How can an antibody grip a surface that mixes greasy helical side chains with charged groups and an acidic loop? It has to cover the hydrocarbon while leaving polar atoms either solvated or paired. That is the problem posed by this site on a polymerase nucleotidyl transferase domain-containing protein from the DPANN group.

Target sequence: MGWREDLDRFRGLVEKEYSPEKIILFGSRARGDEFTDSDVDLLIVSEKFENMSFRERMIKMQFLWEGDELLEALCYTPDEFEKKKRQFGIVKKGVEEGIAI

Starting antibody Fv: VH: QVQLVQSGGGLVQPGGSLRVSCAASGFRIRNKFMDWVRQAPGKGFEWVGRSFVLSKRWTTEYAASVRGRFTISRHTSEDLLYLELNTVKTEDTAVYFCARWSPPEIPSGETREVLEIWGQGTMVTVSS VL: DIQMTQSPSSVSASVGDRVIITCRASQGISSYLAWYQQKPGRAPRLLIYDASSLHSGVPSRFSGRGSGTEFTLTINSLQPEDFATYYCQQTYSSPVTFGGGTKVEIK

A model of the two together, with the target as the first chain:
């Protein structure tokens, strides 16, 4: 229905399956300057990603997403996240501008 | 109410081309995992290809037997999925099905990963 | 690719019989296995997912079990509408692959 309802359902599914340490919403929907059809951009951190490739992680997240918006779910282990958040790039920006959900 | 209705198909000569169409009703295909699967007469099933969205990009994958010859395309706003068969061979003769992967249902906390909704099938015959 | 082998290729049975169909994977697939029923000229119908979970609307006389490489579909007390061909499918890795089918025929 609305993107917030879709995100809440998605978060519940991710929490059950992957027990994430954190989920961060970033991009236009976190800044509040989104259009109706804007993407949903997430950082997801979980130890359960340890033996999965980055592509496999994203495919699993895409499968759980039932909203009409395009999803970008960047999935990291806690160790990968700590390294990436100190480097220039999308993870650092997401941590600085995002909202924990 | 959720269904896939196929059209197209028919007789084509080796080396020729044709298109099979798959129309979704009761759901939107934009973010769904959609497969094409074929069944040669009297035989089992062979996966042909898949379309899905990854990192905001609509993505397609193909079985080795058809890669380079078949193309999956779509008309997203009309909820139409297409399989374009090019440079066809006699071994491409089959009933072609489009199918949708199940939505997540997690009473147990695990995602169901199965082809739940199937179109009725479209016969493609490759013959001189 | 993961090869799926079904046995038997066909079964002659009577109404009321118990029918058991076996599916073997060439490598471990955990419980990522589905069973389908197909009648001539029709699309397959999902029966079982996750090796043992009954899909909505499927009669309880159908059951599945197994994990790893060996799986079974059981039809208790075969009914007239159960004469069909049954297929297993692994959903563990791409490309998804199917068993060769088991045709259940009237004796």
């Amino acid at each position: 229905m609305g993107w917030r309802e879709d995100l809440d359902r998605f978060r519940g599914l991710v929490e059950k399956e992957y027990s994430p340490e954190k989920i961060i919403l970033f991009g236009s929907r976190a800044r509040g300057d989104e259009f109706t059809d804007s993407d949903v951009d997430l950082l997801i951190v979980s130890e359960k990603f340890e033996n999965m490739s980055f592509r496999e992680r994203m495919i699993k997240m895409q499968f759980l997403w039932e909203g009409d918006e395009l999803l970008e779910a960047l999935c990291y282990t806690p160790d990968e996240f700590e390294k990436k958040k100190r480097q220039f790039g999308i993870v650092k920006k997401g941590v600085e501008e995002g909202i924990a959900i | 109410q959720v269904q896939l209705v196929q059209s197209g198909g028919g007789l084509v000569q080796p080396g020729g081309s044709l298109r099979v169409s798959c129309a979704a009703s009761g759901f939107r295909i934009r973010n769904k995992f959609m497969d094409w699967v074929r069944q040669a007469p009297g035989k089992g099933f062979e996966w042909v290809g898949r379309s899905f969205v990854l990192s905001k990009r609509w993505t397609t994958e193909y079985a080795a037997s058809v890669r380079g010859r078949f193309t999956i395309s779509r008309h997203t706003s009309e909820d139409l999925l297409y399989l374009e068969l090019n440079t066809v061979k006699t071994e491409d003769t089959a009933v072609y099905f489009c199918a949708r992967w199940s939505p997540p249902e997690i009473p147990s906390g695990e995602t169901r990963e199965v082809l739940e909704i199937w179109g009725q099938g479209t016969m493609v015959t490759v013959s001189s | 690719d993961i090869q799926m082998t079904q046995s038997p290729s066909s079964v002659s049975a009577s109404v009321g019989d118990r029918v058991i169909i076996t599916c073997r994977a060439s490598q471990g697939i955990s419980s990522y296995l589905a069973w389908y029923q197909q009648k001539p000229g029709r699309a397959p119908r999902l029966l079982i997912y996750d090796a043992s979970s009954l899909h909505s609307g499927v009669p309880s006389r159908f059951s599945g079990r197994g994990s790893g490489t060996e799986f079974t579909l059981t039809i208790n007390s075969l009914q007239p509408e159960d004469f069909a061909t049954y297929y297993c499918q692994q959903t563990y890795s791409s490309p998804v692959t199917f068993g060769g089918g088991t045709k259940v025929e009237i004796k």

HC and LC denote the antibody's heavy and light chains, and numbering is sequential along each chain. Every structure and outcome here is computed rather than measured. Each mutant is compared with the parent sequence, meaning the best design so far.

Does HC N31E leave the target bound more firmly than the parent sequence does?

Prediction: No, far less firmly. In CDR-H1, HC N31 hydrogen-bonds to the backbone of target G67, D68 and E69. The mutant cannot be placed reliably, so the reason is an inference: glutamate lacks the amide's hydrogen-bond donor and brings negative charge to an acidic loop.

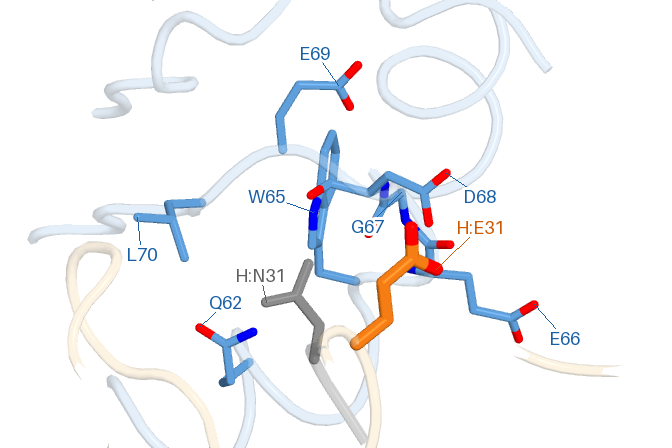
HC N31E overlaid on the parent's pose near target Q62 and W65 through L70, with the old side chain gray, the new one orange and target residues blue. Only one of the repeated predictions is pictured each time, with dashes for its possible hydrogen bonds; only those that persist from model to model count as bonds in the text.

Would HC E113P be considered an affinity-maturing substitution in the model?

Prediction: Yes, it matures affinity greatly, and the mutant becomes the parent sequence. This CDR-H3 position gives up a salt bridge to target K60 but still rests against target F63. HC R28 gains contact with target D68 and HC N31 with target W65, while HC P104 leaves target L13 and L64. Proline may stiffen the loop in a useful shape.

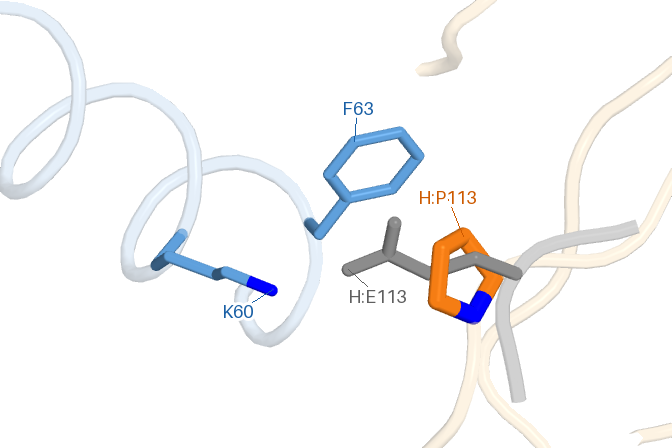
HC E113P with target K60 and F63.

Is complex formation favored or disfavored by LC S31T?

Prediction: Neither; formation is essentially unaffected, and serine stays. Neither side chain at this CDR-L1 position keeps contact with the target, so the extra methyl group probably has little to act on.

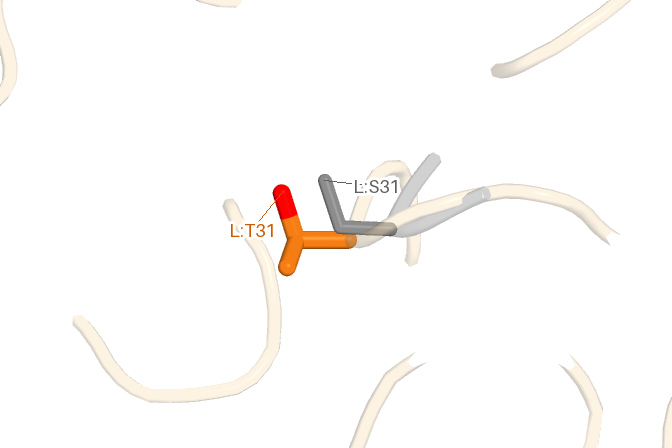
LC S31T, with no target residue near enough to draw.

True or false: the mutant with HC N31I and HC L54K would outperform the parent sequence in modelled binding.

Prediction: False, it would underperform badly. In the parent, HC N31 bonds to the target loop's backbone, and HC L54 in CDR-H2 lies against target R55, M58 and I59. No trustworthy pose emerges for the mutant. Isoleucine cannot make side-chain hydrogen bonds, and lysine brings positive charge toward an arginine, so either could be responsible.

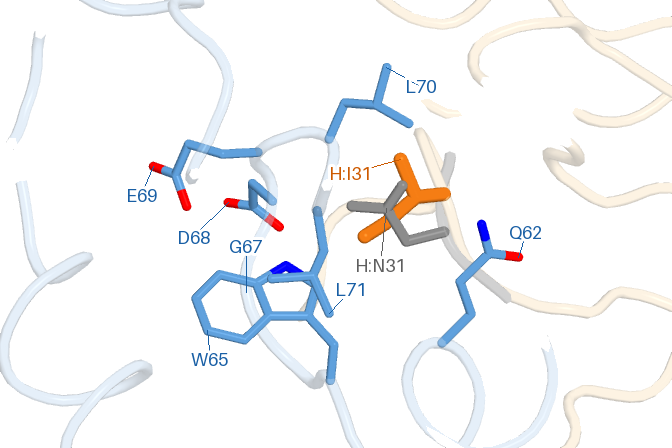
HC N31I with target Q62, W65 and G67 through L71.

Is the combination of HC R28Y, HC L54K and LC Y32L good or bad news for binding?

Prediction: Very bad news. The parent's HC R28 touches target D68 and HC L54 covers part of a target helix, whereas LC Y32 has no lasting contact. The mutant's placement is uncertain. Its shared lysine with the previous mutant casts suspicion on HC L54K, though neither isolates it.

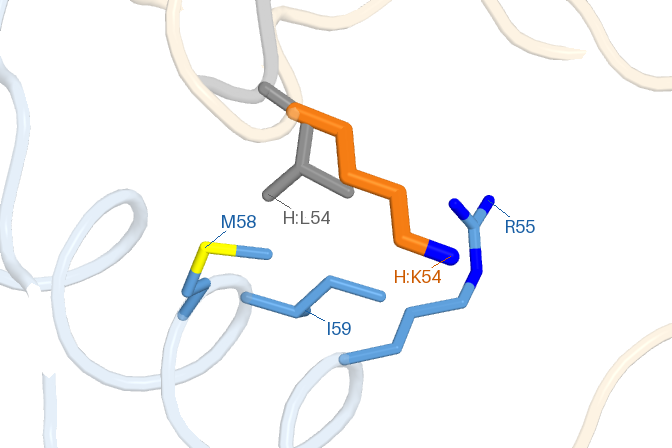
HC L54K overlaid on the parent's pose beside target R55, M58 and I59.

Can HC P104L with HC E110R be regarded as beneficial for engaging the target?

Prediction: Yes, the pair is beneficial, and both CDR-H3 substitutions are carried forward. HC E110 sits close to the like charge of target E17. Arginine keeps contact with that glutamate and hydrogen-bonds to the backbone of target K16, although it approaches positive target K48. HC R112 also gains a salt bridge to target E17. Relief of repulsion is a plausible cause, but HC position 104, without steady contact before or after, could contribute through loop shape.

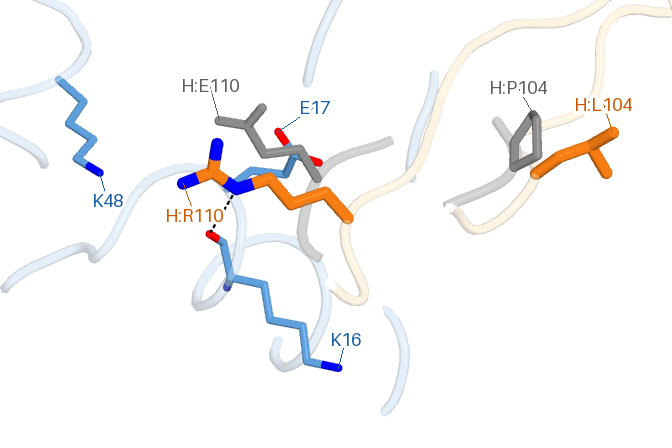
HC E110R and HC P104L with target K16, E17 and K48.

Does HC S108N leave the target held more firmly than before?

Prediction: No, about as firmly, so the parent sequence stands. This CDR-H3 serine has no stable partner, and asparagine only grazes target K16, apparently too lightly to matter.

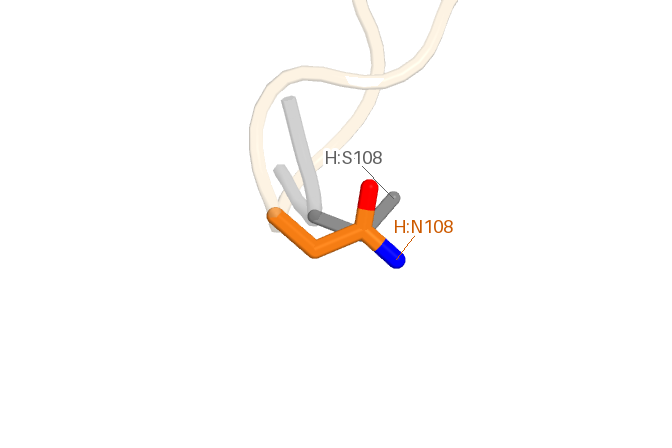
HC S108N, with no target residue within drawing range.

Would HC V53L, HC W101L and HC E105V together count as affinity maturation in the model?

Prediction: Yes, they mature affinity, and all three join the parent sequence. HC position 53 still skims target Q62 and L70, HC position 101 still meets target F63, and HC V105 now brushes target L13.

Elsewhere, HC K32 gains a hydrogen bond to the backbone of target E66, while HC N31 and HC T111 recover contacts with target W65 and L64, respectively, that lapsed with the last accepted pair. CDR-H2 loses a hydrogen bond to target E72 and a salt bridge to target D41. The interface seems to resettle, and no single substitution can take the credit.

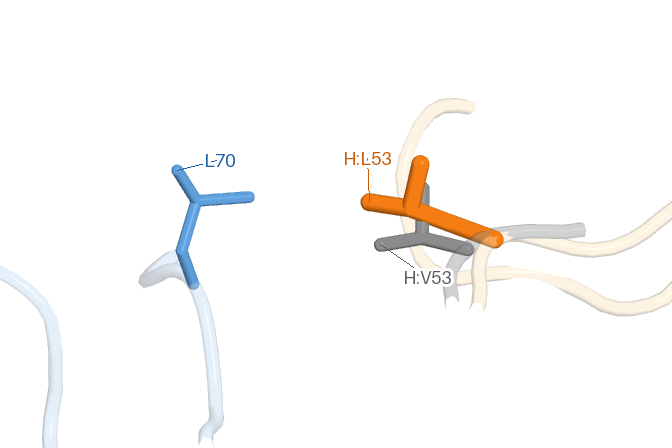
HC V53L with target L70.

Does HC R110K favor or disfavor formation of the complex?

Prediction: Neither; formation is about the same, and arginine stays. Lysine also lies against target E17, without the close approach to target K48. Either long, positive side chain appears to suit this spot.

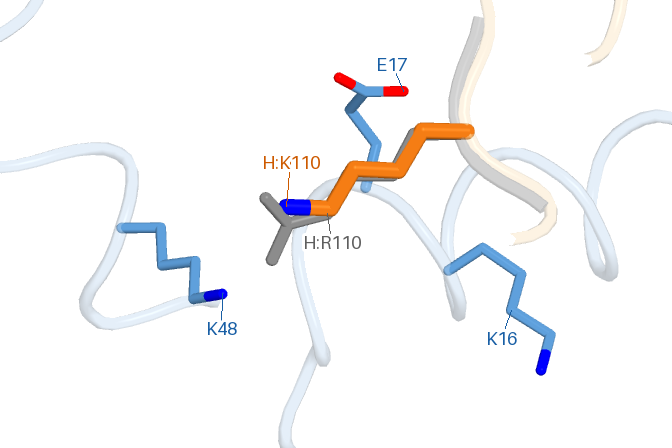
HC R110K with target K16, E17 and K48.

True or false: a mutant carrying HC R28P, HC S55V and HC T59P is expected to bind better than the parent sequence.

Prediction: False, it would fall far short. In the parent, HC R28 contacts target D68, HC S55 grazes target M58 and E72, and HC T59 just reaches target R55. The mutant has no dependable pose to compare. Two prolines might distort CDR-H1 and CDR-H2, but the valine cannot be cleared.

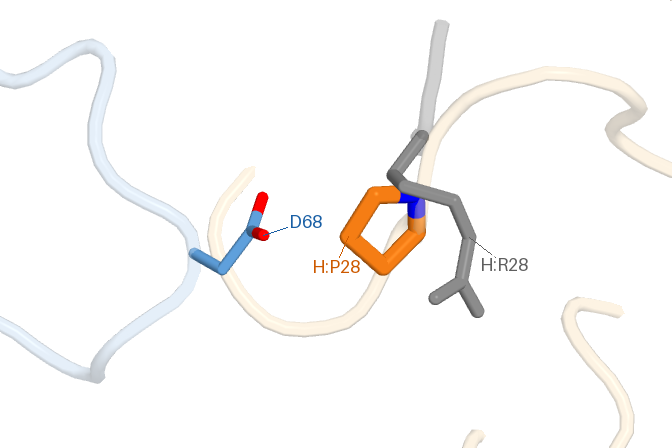
HC R28P with target D68.

Is HC F33L good or bad news for the antibody's binding?

Prediction: Bad news, by a wide margin. This CDR-H1 phenylalanine spans target I59, Q62 and F63, whereas leucine reaches only the last of them. A new backbone hydrogen bond between HC N31 and target Q62 does not compensate. The broad aromatic ring probably covers the helix in a way that leucine cannot.

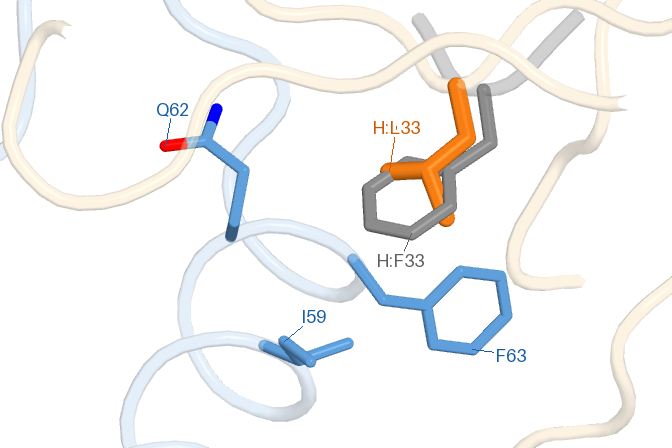
HC F33L with target I59, Q62 and F63.

Can HC R28K plus HC R112K be regarded as beneficial for target engagement?

Prediction: No, the pair is inconsequential and is not kept. Lysine at HC position 28 touches target D68 as arginine does, and HC position 112 by now has no persistent contact with either side chain. Preserving charge and most of the reach seems sufficient.

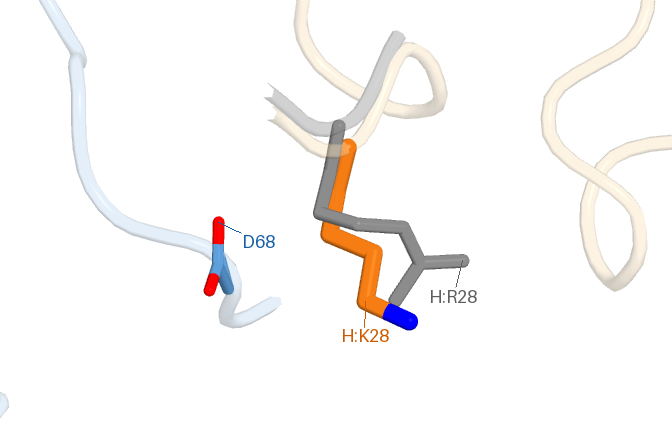
HC R28K with target D68.

Do HC R28N and HC N31Y leave the target bound more firmly than the parent sequence does?

Prediction: No, less firmly. HC N28 hydrogen-bonds to target D68, and HC R100 gains a salt bridge to target E66. However, HC Y31 lies across target D68, E69 and L70 without asparagine's bonds to the backbone, and HC K32 loses its backbone partner too. Those losses probably outweigh the gains.

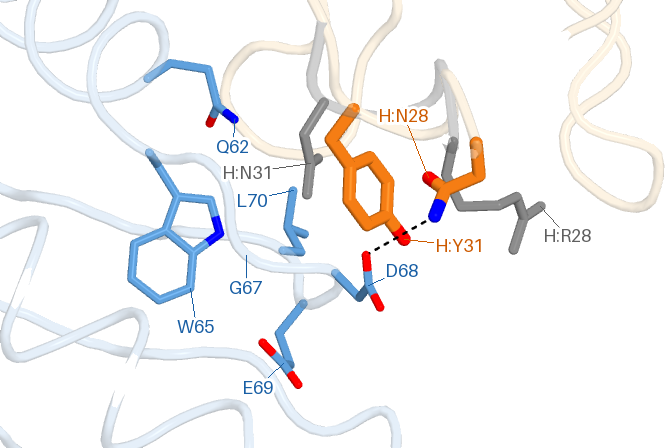
HC N31Y and HC R28N with target Q62, W65 and G67 through L70.

Would HC R30Y, HC L53N and HC L101A be considered an affinity-maturing set in the model?

Prediction: No, they erode affinity severely. HC Y30 keeps contact with target L70 but drops arginine's hydrogen bond to the backbone of target D68. HC N53 settles against target L70, and HC A101 still touches target F63. Other contacts with target W65, E66 and D68 disappear. A looser hold on the loop and thinner hydrophobic cover may both contribute.

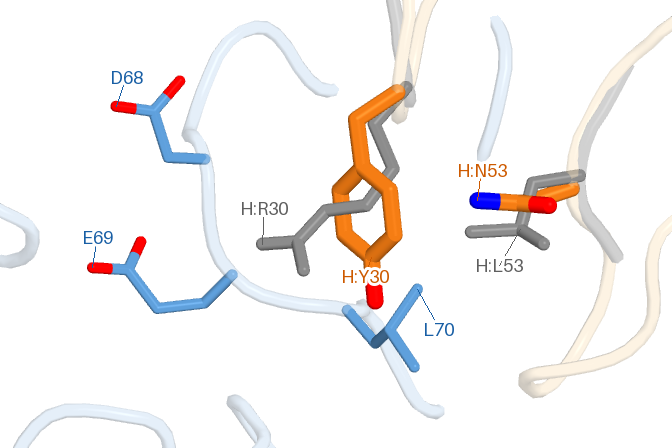
HC R30Y and HC L53N with target D68, E69 and L70.

Is complex formation favored or disfavored by HC L53M, HC S108G and HC G109D?

Prediction: Disfavored. Light touches become fuller contacts for HC M53 on target L70 and HC D109 on target K16, while HC position 108 still grazes that lysine. HC K56 regains its salt bridge to target D41. Yet HC R28 leaves target D68, and HC K32 and HC P103 both leave target E66, suggesting again that the acidic loop is costly to release.

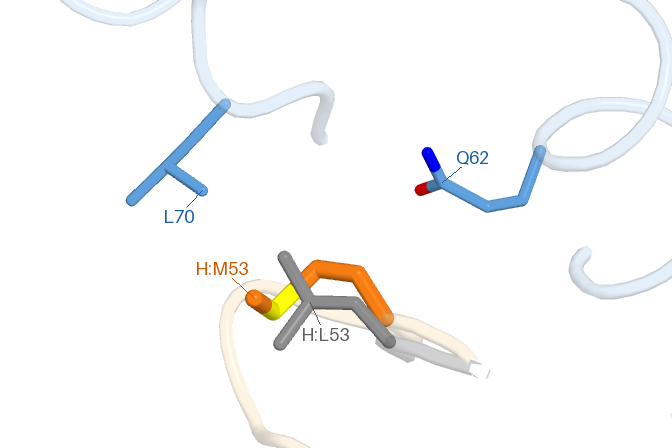
HC L53M with target Q62 and L70.

The best design overall carries HC V53L, W101L, P104L, E105V, E110R and E113P. It is predicted to bind far better than the start, with a confidently modelled interface.

Final sequence: VH: QVQLVQSGGGLVQPGGSLRVSCAASGFRIRNKFMDWVRQAPGKGFEWVGRSFLLSKRWTTEYAASVRGRFTISRHTSEDLLYLELNTVKTEDTAVYFCARLSPLVIPSGRTRPVLEIWGQGTMVTVSS VL: DIQMTQSPSSVSASVGDRVIITCRASQGISSYLAWYQQKPGRAPRLLIYDASSLHSGVPSRFSGRGSGTEFTLTINSLQPEDFATYYCQQTYSSPVTFGGGTKVEIK

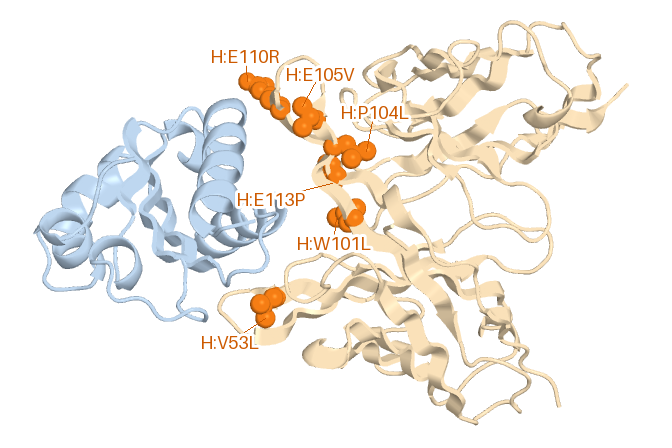
The final complex, with the target pale blue, the antibody pale orange and side chains that differ from the start as orange spheres.

For this target, the predictions favor a heavy chain that covers the hydrophobic helix and hydrogen-bonds to the adjoining loop's backbone. Along target R55 through F63, they favor an aromatic ring at HC F33, supported by nonpolar HC F52, L54, L101, P103 and P113. The proline at HC position 113 is preferred even at the price of a salt bridge. Along target E66 through E69, they favor the small amide of HC N31 between HC R30 and HC K32. Arginine or lysine serves at HC position 28, beside target D68, and at HC position 110, beside target E17.

The predictions argue against replacing HC N31 with an acidic residue or shrinking HC F33 to leucine. Less certainly, because the substitutions come in groups, they discourage hydrophobic or bulky residues at HC position 31, lysine at HC position 54, and prolines at HC positions 28 and 59. They favor adding contacts only while the loop's hydrogen bonds and the helix's aromatic cover stay intact.